Q: The target is a bacterial acylphosphatase, and the binder is an antibody Fv.

Target: MSKENLKHLTVKIYGRVQGINFRSSAREEAENLNIKGFVRNERDDSVLIEAEGTKENLEELLAWCKKGPLRAEVERVEIEEKDIVGYKNFEIQYS

Starting design: VH: EVQLVESGGGLVQPKGSLKLSCAASGFTSNKRAMNWVRQAPGKGLEWVARIYSVNLNYATYYADSVKDRFTISRDDSQSMLYLQMNNLKTEDTAMYYCVREEREIDDSGKIYLTYYWGQGTLVTVSA VL: DIQMTQSTSSLSASLGDRVTISCRASQDIFVFLNWYQQKPDGTVKVLIYYASKLQSGVPSRFSGSGSGTDYSLTISNLEQEDIATYFCQQNVRDPYTFGGGTKLEIK

The two are predicted to dock like this:
């Protein structure tokens, strides 16, 4: 297992994205892509995802984030690369 | 089926004003950002302006080249997008396209968003 | 701003050929990359979205590939209707930006 292949992205997702099962759907997508980190609702009505995984799997997660689950209305996605933290699983965080 | 139909283009003198319209139909939601993209004759494409939906309080984005001269707006009850263009310059001469996202299903059945474009409306600014 | 570069501005090829059009971003765009076809009459359609996904109704002879900063559009078995200008475009950061375009002509 090579740690050199992992990246950490911070993703903020804007639109109608809270209260529509976004966090549980994001966890499902992340688990299917072997992505570690967490998802959280933010006070500004956005959803925050911290995601660690391979570049290829992160790109697939980002493509999903542009649309979200069926009831979501995603309008803007902001992405920032961060240093590796070493998350062990993918969790839903509550405020 | 989705449609975007632009109108309001024409010939105008420098420092003049013009208002473009785009009628949208067939989209699954009116909660998507709407955009104007332009192409000057013989030139490339430029993303000019965007207005988000009520979900983001109708926030806007403008290209630096048009900021403070152009105003994007929308009327969700009529499914209309507008671009008010003031203090026009010859470099604003372009075909103007209305552009927005809609759902697309790939070969594996997954849903993605992709852009749909209108046919465009021509604006000519000449001295 | 993210600069999108299409190093080939025009390309001439024969019917039945395979051509590849390249697009380079000045920074990582995370496959937020679209390919557009602009016909001579000015109509614009998406061919490829998310770098590699084929728009419904677009012939399978079109394909896209790439990640990071380097992307390409491949057209196999060229047909007369493929006379057009092809643009790449990123939608990861404002301003959304286009490549300069590659005009394809059939000999």
């Amino acid at each position: 297992m090579s740690k050199e292949n992992l990246k950490h992205l911070t993703v903020k997702i804007y639109g109608r994205v809270q209260g529509i099962n976004f966090r549980s759907s994001a966890r499902e997508e992340a688990e299917n892509l072997n992505i570690k980190g967490f998802v959280r609702n933010e006070r500004d009505d956005s959803v925050l995802i911290e995601a660690e995984g391979t570049k290829e799997n992160l790109e697939e997660l980002l493509a999903w984030c542009k649309k979200g689950p069926l009831r979501a209305e995603v309008e803007r996605v902001e992405i920032e690369e961060k240093d590796i933290v070493g998350y062990k699983n993918f969790e839903i965080q509550y405020s | 089926e989705v449609q975007l139909v632009e109108s309001g283009g024409g010939l105008v003198q420098p420092k003049g004003s013009l208002k473009l319209s785009c009628a949208a139909s067939g989209f699954t939601s009116n909660k998507r950002a709407m955009n104007w993209v332009r192409q000057a004759p013989g030139k490339g494409l430029e993303w000019v302006a965007r207005i988000y939906s009520v979900n983001l309080n109708y926030a806007t984005y403008y290209a630096d080249s048009v900021k403070d001269r152009f105003t994007i707006s929308r009327d969700d009850s009529q499914s209309m997008l507008y671009l008010q263009m003031n203090n026009l310059k010859t470099e604003d001469t372009a075909m103007y396209y209305c552009v927005r996202e809609e759902r697309e299903i790939d070969d594996s059945g997954k849903i993605y968003l992709t852009y749909y474009w209108g046919q465009g409306t021509l604006v000519t600014v000449s001295a | 701003d993210i600069q999108m570069t299409q190093s080939t501005s025009s390309l001439s090829a024969s019917l039945g050929d395979r051509v590849t059009i390249s697009c380079r971003a000045s920074q990582d765009i995370f496959v937020f990359l679209n390919w557009y076809q602009q016909k001579p009459d000015g109509t614009v359609k998406v061919l490829i979205y998310y770098a590699s996904k084929l728009q419904s109704g677009v012939p399978s002879r079109f394909s896209g590939s790439g990640s990071g900063t380097d992307y390409s559009l491949t057209i196999s078995n060229l047909e007369q209707e493929d006379i057009a200008t092809y643009f790449c475009q990123q939608n990861v950061r404002d301003p959304y930006t286009f490549g300069g375009g590659t005009k394809l002509e059939i000999k």

What is the site like?

A: It spans a helix carrying Lys66 and Lys67, the following loop, and strands bearing Glu73 and Glu75. Numbering is sequential along each chain; binder residues are marked heavy or light, and the rest are the target's. All structures and outcomes here are computed, not measured.

Q: Does heavy tyrosine 52 to valine, with light asparagine 91 to aspartate, improve or worsen binding?

A: It improves predicted binding, making this the parent, the design that later edits build on. Heavy Val52 keeps Glu75 but leaves Arg76 to heavy Tyr61. Where asparagine only grazed Lys66, light Asp91 forms a salt bridge and a backbone hydrogen bond. That charge pairing plausibly helps, though neither edit is isolated.

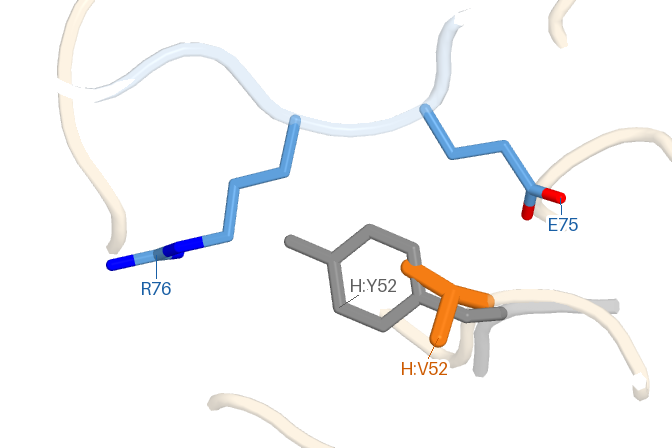
Heavy tyrosine 52 to valine near Glu75 and Arg76, with the old side chain gray, the new orange and target residues blue. The close-ups each come from a single predicted structure, whose polar contacts are dashed; only those that persist from model to model count as bonds in the text.

Q: Does heavy asparagine 55 to isoleucine, with heavy leucine 113 to glycine, hurt binding?

A: Yes, predicted binding suffers badly. Isoleucine cannot make asparagine's hydrogen bonds to Glu73 and Glu75, and glycine gives up the packing against Lys66. Heavy Arg103 also loses bonds to the target's backbone.

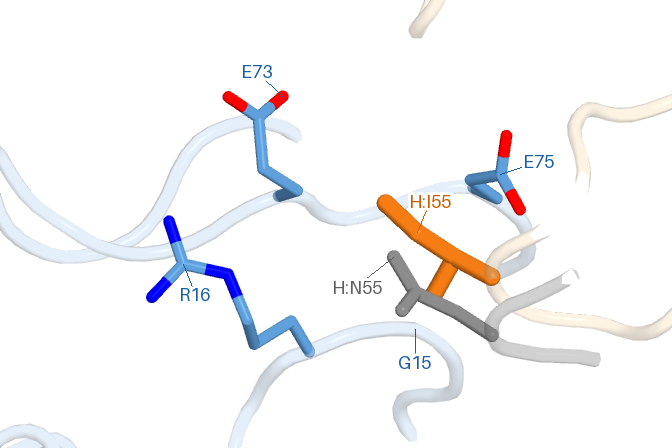
Heavy asparagine 55 to isoleucine near Gly15, Arg16, Glu73 and Glu75.

Q: Should light phenylalanine 30 to tyrosine and light glutamine 55 to leucine go into affinity maturation?

A: Yes; they boost predicted binding and join the parent. Light Tyr30 covers the same hydrophobic patch of Leu9, Leu62 and Ile79, while light position 55 makes no lasting contact either way. The contacts don't explain the gain.

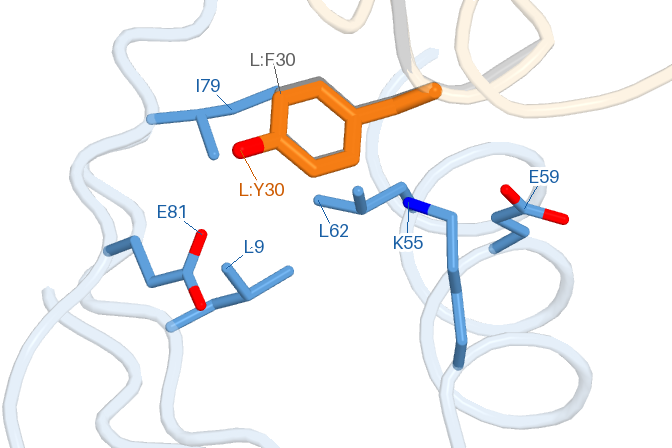
Light phenylalanine 30 to tyrosine near Leu9, Leu62 and Ile79.

Q: With heavy isoleucine 105 to lysine and heavy lysine 110 to tyrosine, does binding match, exceed or fall short of the parent's?

A: It is predicted to fall far short. Heavy Ile105 rested against Leu70, which lysine hardly reaches, so lost hydrophobic packing may contribute. Heavy Tyr110 only brushes Lys67, replacing a lysine with no stable partner.

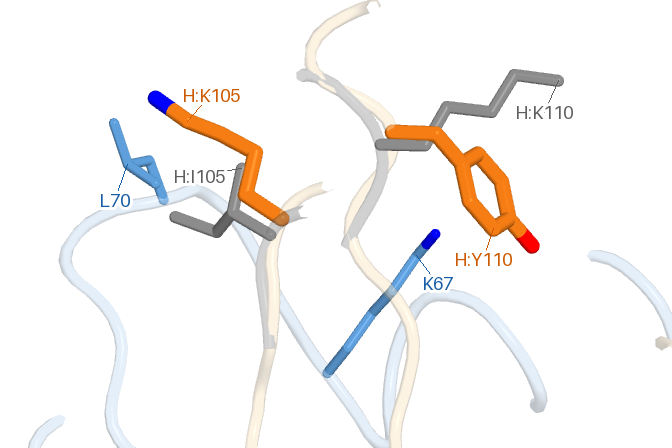
Heavy isoleucine 105 to lysine and lysine 110 to tyrosine near Lys67 and Leu70.

Q: Is heavy lysine 110 to tyrosine, with heavy threonine 114 to aspartate, likely to gain or lose affinity?

A: It is expected to lose affinity. The tyrosine again skims Lys67, and heavy position 114 has no regular contact before or after. Heavy Ile111 even gains a backbone bond to Lys67, so the cause is unclear.

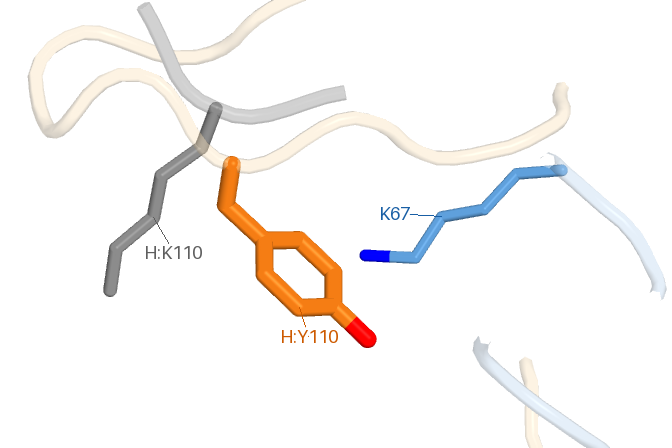
Heavy lysine 110 to tyrosine near Lys67.

Q: Does heavy lysine 110 to tyrosine raise binding alongside heavy isoleucine 111 to valine?

A: It doesn't; predicted binding drops sharply. The shorter valine keeps Lys67, adding a backbone bond, but loses Leu70. Both large drops with heavy Tyr110 involve reduced Leu70 packing, suggesting that this contact matters.

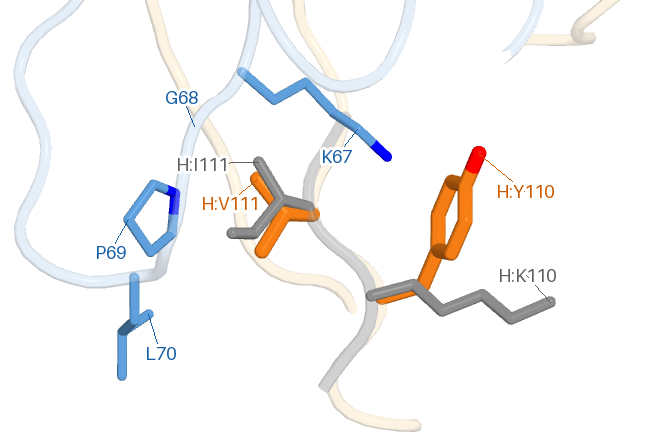
Heavy isoleucine 111 to valine and lysine 110 to tyrosine near Lys67 through Leu70.

Q: Is binding better or worse with heavy leucine 56 to phenylalanine and light aspartate 91 to arginine?

A: Far worse, by prediction. The parent's leucine lies against Tyr14 and Gly15, and its aspartate pairs with Lys66. Arginine could repel that lysine and phenylalanine could crowd the strand, but the variant cannot be placed reliably, so both ideas are conjecture.

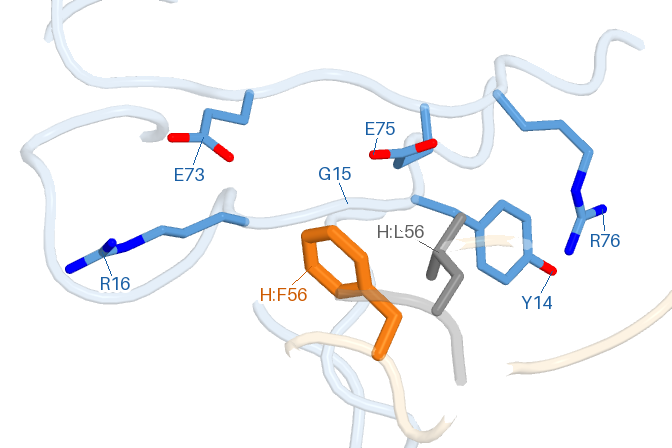
Heavy leucine 56 to phenylalanine near Tyr14, Gly15 and Glu75.

Q: Do light valine 92 to leucine and light aspartate 94 to alanine hurt?

A: Yes, they weaken modelled binding. Leucine, like valine, scarcely meets Val77 and Ile79, while alanine removes a salt bridge to Arg76. Heavy-chain contacts around Glu73 and Glu75 also shift, blurring the cause.

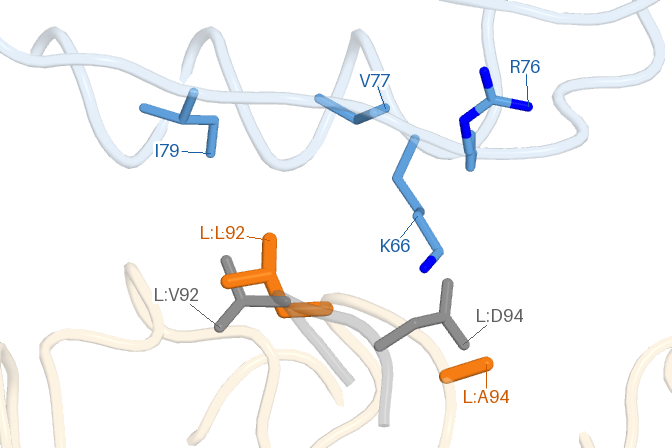
Light valine 92 to leucine and aspartate 94 to alanine near Arg76, Val77 and Ile79.

Q: Should heavy asparagine 55 to histidine and heavy arginine 103 to glutamate go forward?

A: No; they severely undermine predicted binding. Heavy Arg103 donates hydrogen bonds to the backbone from Lys67 through Leu70, which glutamate's side chain cannot do. Histidine touches Glu73 but loses asparagine's bonds to it and Glu75.

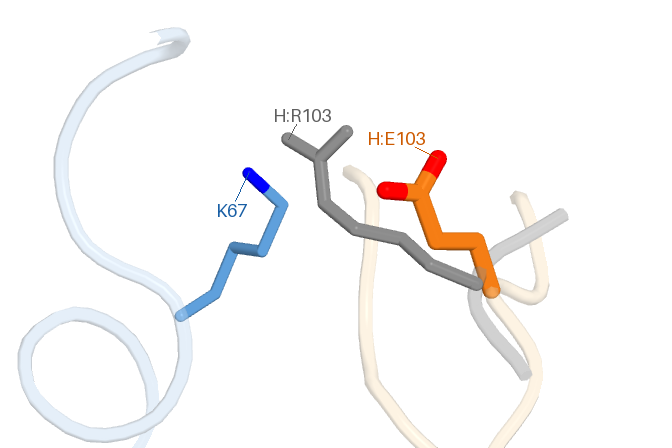
Heavy arginine 103 to glutamate near Lys67, with the old binder overlaid on the new pose.

Q: How does light tyrosine 50 to asparagine, with light aspartate 94 to tyrosine, compare with the parent?

A: It exceeds the parent in predicted binding and replaces it. Light Asn50 stays against Ala63 without tyrosine's hydrogen bond, and light Tyr94 gives up the Arg76 salt bridge, so that bridge seems dispensable. New hydrogen bonds from light framework Ser67 and Gly68 to Glu59, and light Phe32 packing against Val77, may outweigh the losses.

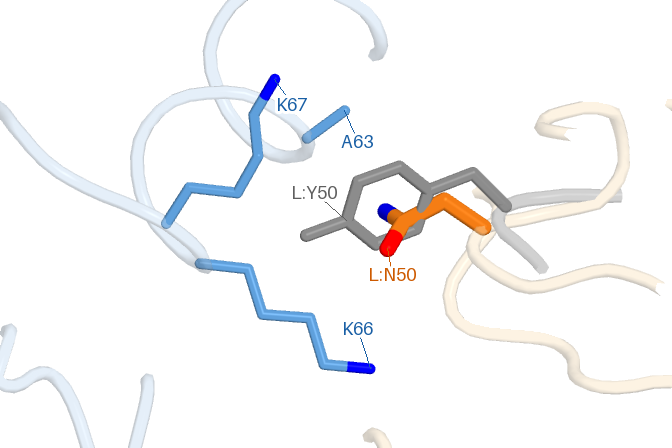
Light tyrosine 50 to asparagine near Ala63, Lys66 and Lys67.

Q: Would heavy leucine 56 to isoleucine, with light asparagine 50 to aspartate, gain or lose affinity?

A: A loss is predicted. Light Asp50 trades Ala63 packing for a salt bridge with Lys67, but heavy Ile56 leaves Tyr14, and heavy Asn55 loses its Glu73 bond. Branching nearer the backbone may unsettle this CDR-H2 loop.

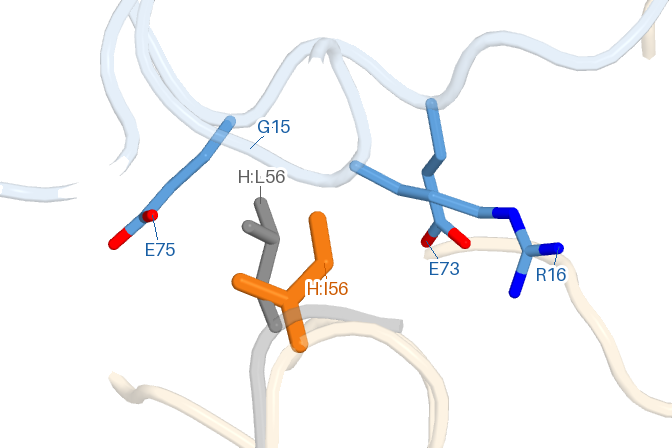
Heavy leucine 56 to isoleucine near Gly15, Glu73 and Glu75, with the old binder overlaid on the new pose.

Q: Say whether light valine 31 to isoleucine, with light tyrosine 49 to lysine, raises binding.

A: It doesn't; computed binding falls. Isoleucine meets Glu59 as valine did, and lysine loses tyrosine's faint contact with Lys67. The cost may be indirect: heavy Ser53 switches from Glu75 to Glu73, and heavy Leu56 leaves Tyr14.

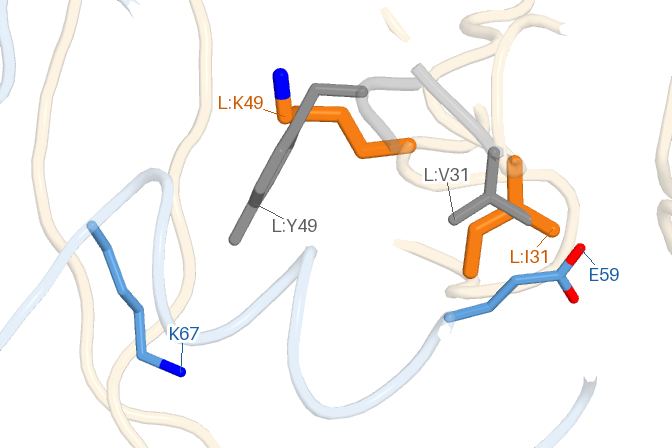
Light valine 31 to isoleucine and tyrosine 49 to lysine near Glu59 and Lys67.

Q: Do heavy lysine 31 to arginine and light aspartate 28 to tyrosine improve or worsen binding?

A: They greatly worsen predicted binding. Arginine retains little of lysine's contact with Glu73. Tyrosine removes a like charge near Glu59 but also the salt bridge to Lys55, perhaps a poor trade.

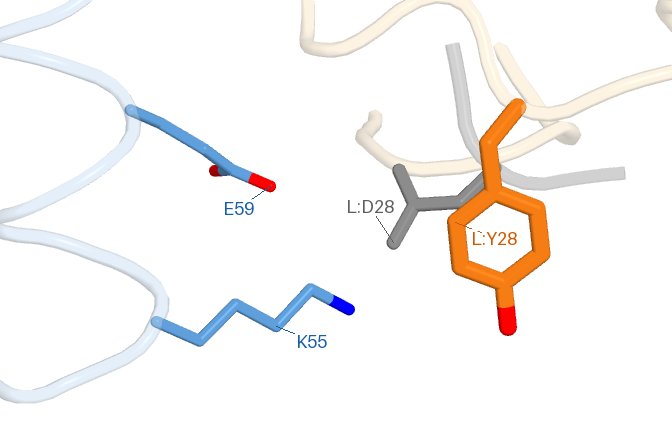
Light aspartate 28 to tyrosine near Lys55 and Glu59.

Q: Does a step combining heavy valine 52 to tyrosine and heavy leucine 56 to valine hurt?

A: Yes, the predicted loss is large. Tyrosine regains Arg76, but the shorter heavy Val56 keeps only Glu75, losing Tyr14 and Gly15. The light framework's bonds to Glu59 also vanish, which may add to the cost.

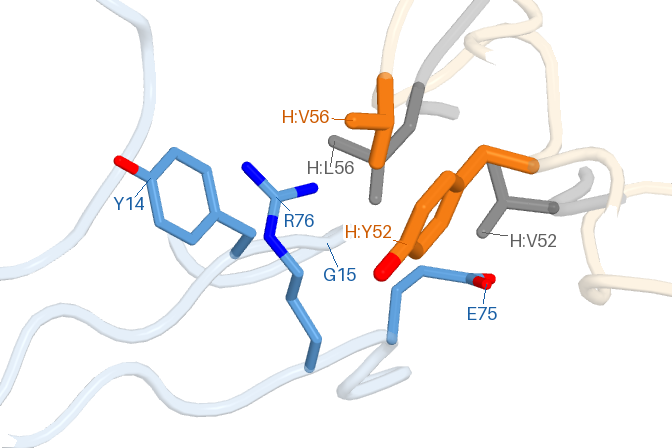
Heavy leucine 56 to valine and valine 52 to tyrosine near Tyr14, Gly15, Glu75 and Arg76.

Q: Are light phenylalanine 32 to leucine and light tyrosine 49 to tryptophan worth keeping?

A: No; they lower predicted binding. The phenylalanine ring spans Leu62, Lys66, Val77 and Ile79, whereas leucine reaches only Lys66. Tryptophan's fuller contact with Lys67 apparently fails to compensate.

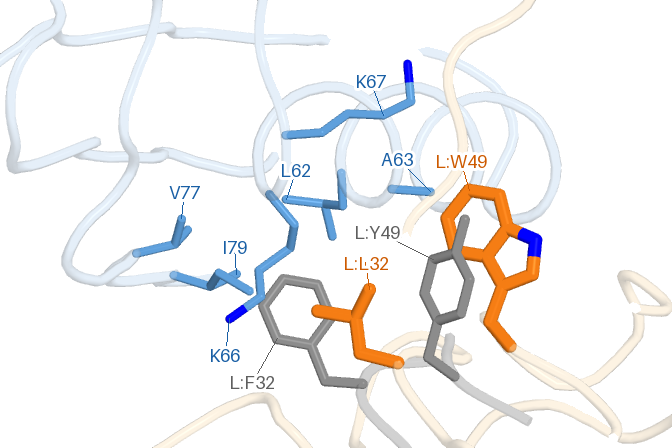
Light phenylalanine 32 to leucine and tyrosine 49 to tryptophan near Leu62, Lys66, Lys67 and Ile79.

Q: Does heavy valine 52 to tyrosine, with heavy asparagine 55 to glycine, match, exceed or trail the parent?

A: It trails far behind in predicted binding. Tyrosine again lies against Glu75 and Arg76, but glycine forfeits the Gly15 packing and Glu73 hydrogen bond. Either edit could be responsible.

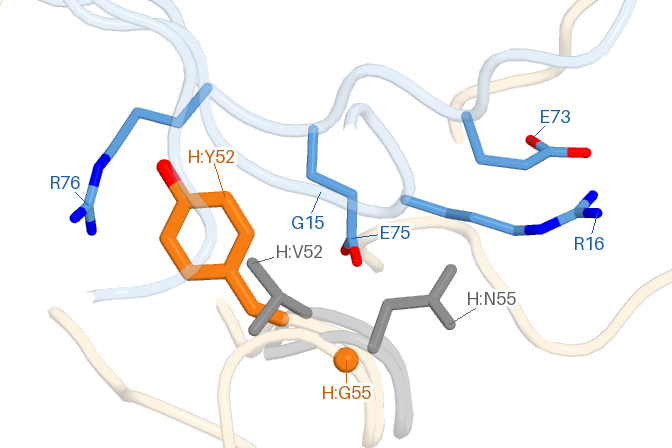
Heavy asparagine 55 to glycine and valine 52 to tyrosine near Gly15, Glu73, Glu75 and Arg76.

Q: Is affinity likely to rise or fall with heavy alanine 33 to glutamate and heavy arginine 103 to lysine?

A: It is expected to fall steeply. Glutamate replaces a scarcely engaged alanine and puts negative charge beside Glu73. Lysine keeps bonds to the backbone of Lys67, Pro69 and Ala72 but not Gly68 or Leu70, probably because it lacks arginine's broad fan of donors.

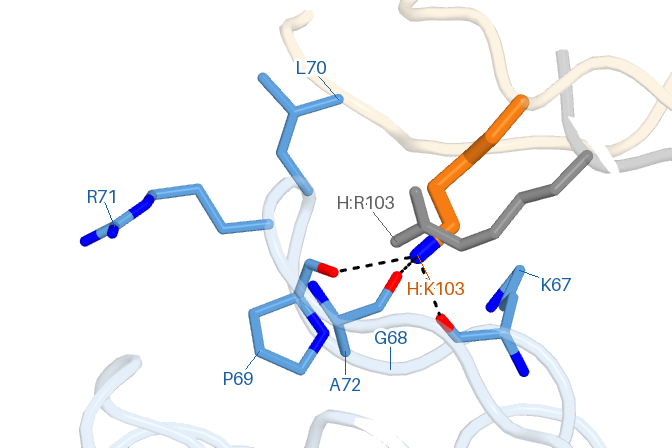
Heavy arginine 103 to lysine near Lys67 through Ala72.

Q: Which design is best overall?

A: The one carrying heavy Val52 and light Tyr30, Asn50, Leu55, Asp91 and Tyr94. Its predicted binding is far better than the starting design's, and its interface is modelled with confidence.

Final design: VH: EVQLVESGGGLVQPKGSLKLSCAASGFTSNKRAMNWVRQAPGKGLEWVARIVSVNLNYATYYADSVKDRFTISRDDSQSMLYLQMNNLKTEDTAMYYCVREEREIDDSGKIYLTYYWGQGTLVTVSA VL: DIQMTQSTSSLSASLGDRVTISCRASQDIYVFLNWYQQKPDGTVKVLIYNASKLLSGVPSRFSGSGSGTDYSLTISNLEQEDIATYFCQQDVRYPYTFGGGTKLEIK

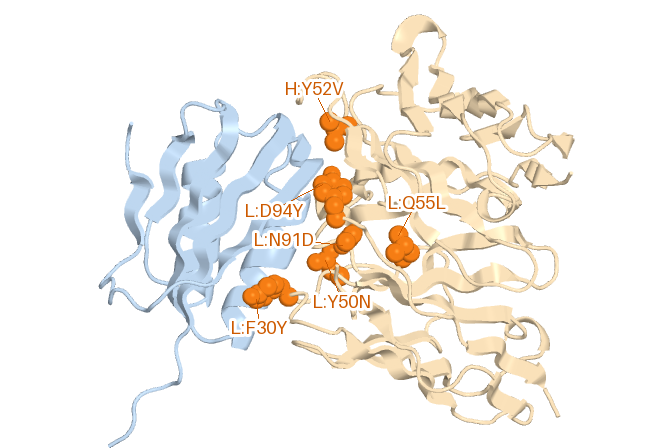
The final complex, with the target pale blue, the binder pale orange and side chains that differ from the start as orange spheres.

Q: What does this target want from a binder?

A: Edits come in pairs, so individual preferences are inferred. On the light chain, the predictions favor aromatic rings at 30 and 32 over the Leu62 and Ile79 patch, and aspartates at 28 and 91 facing Lys55 and Lys66. On the heavy chain, they favor arginine at 103 for the loop's backbone, with aliphatic side chains at 105, 111 and 113 against Leu70, Lys67 and Lys66. Along the strands, they favor small polar heavy Ser53 and Asn55 for Glu75 and Glu73, and heavy Leu56 against Tyr14.

They argue against trimming those hydrophobic contacts, removing those hydrogen-bond donors, placing like charges beside Lys66 or Glu73, and putting tyrosine at heavy 52 or 110.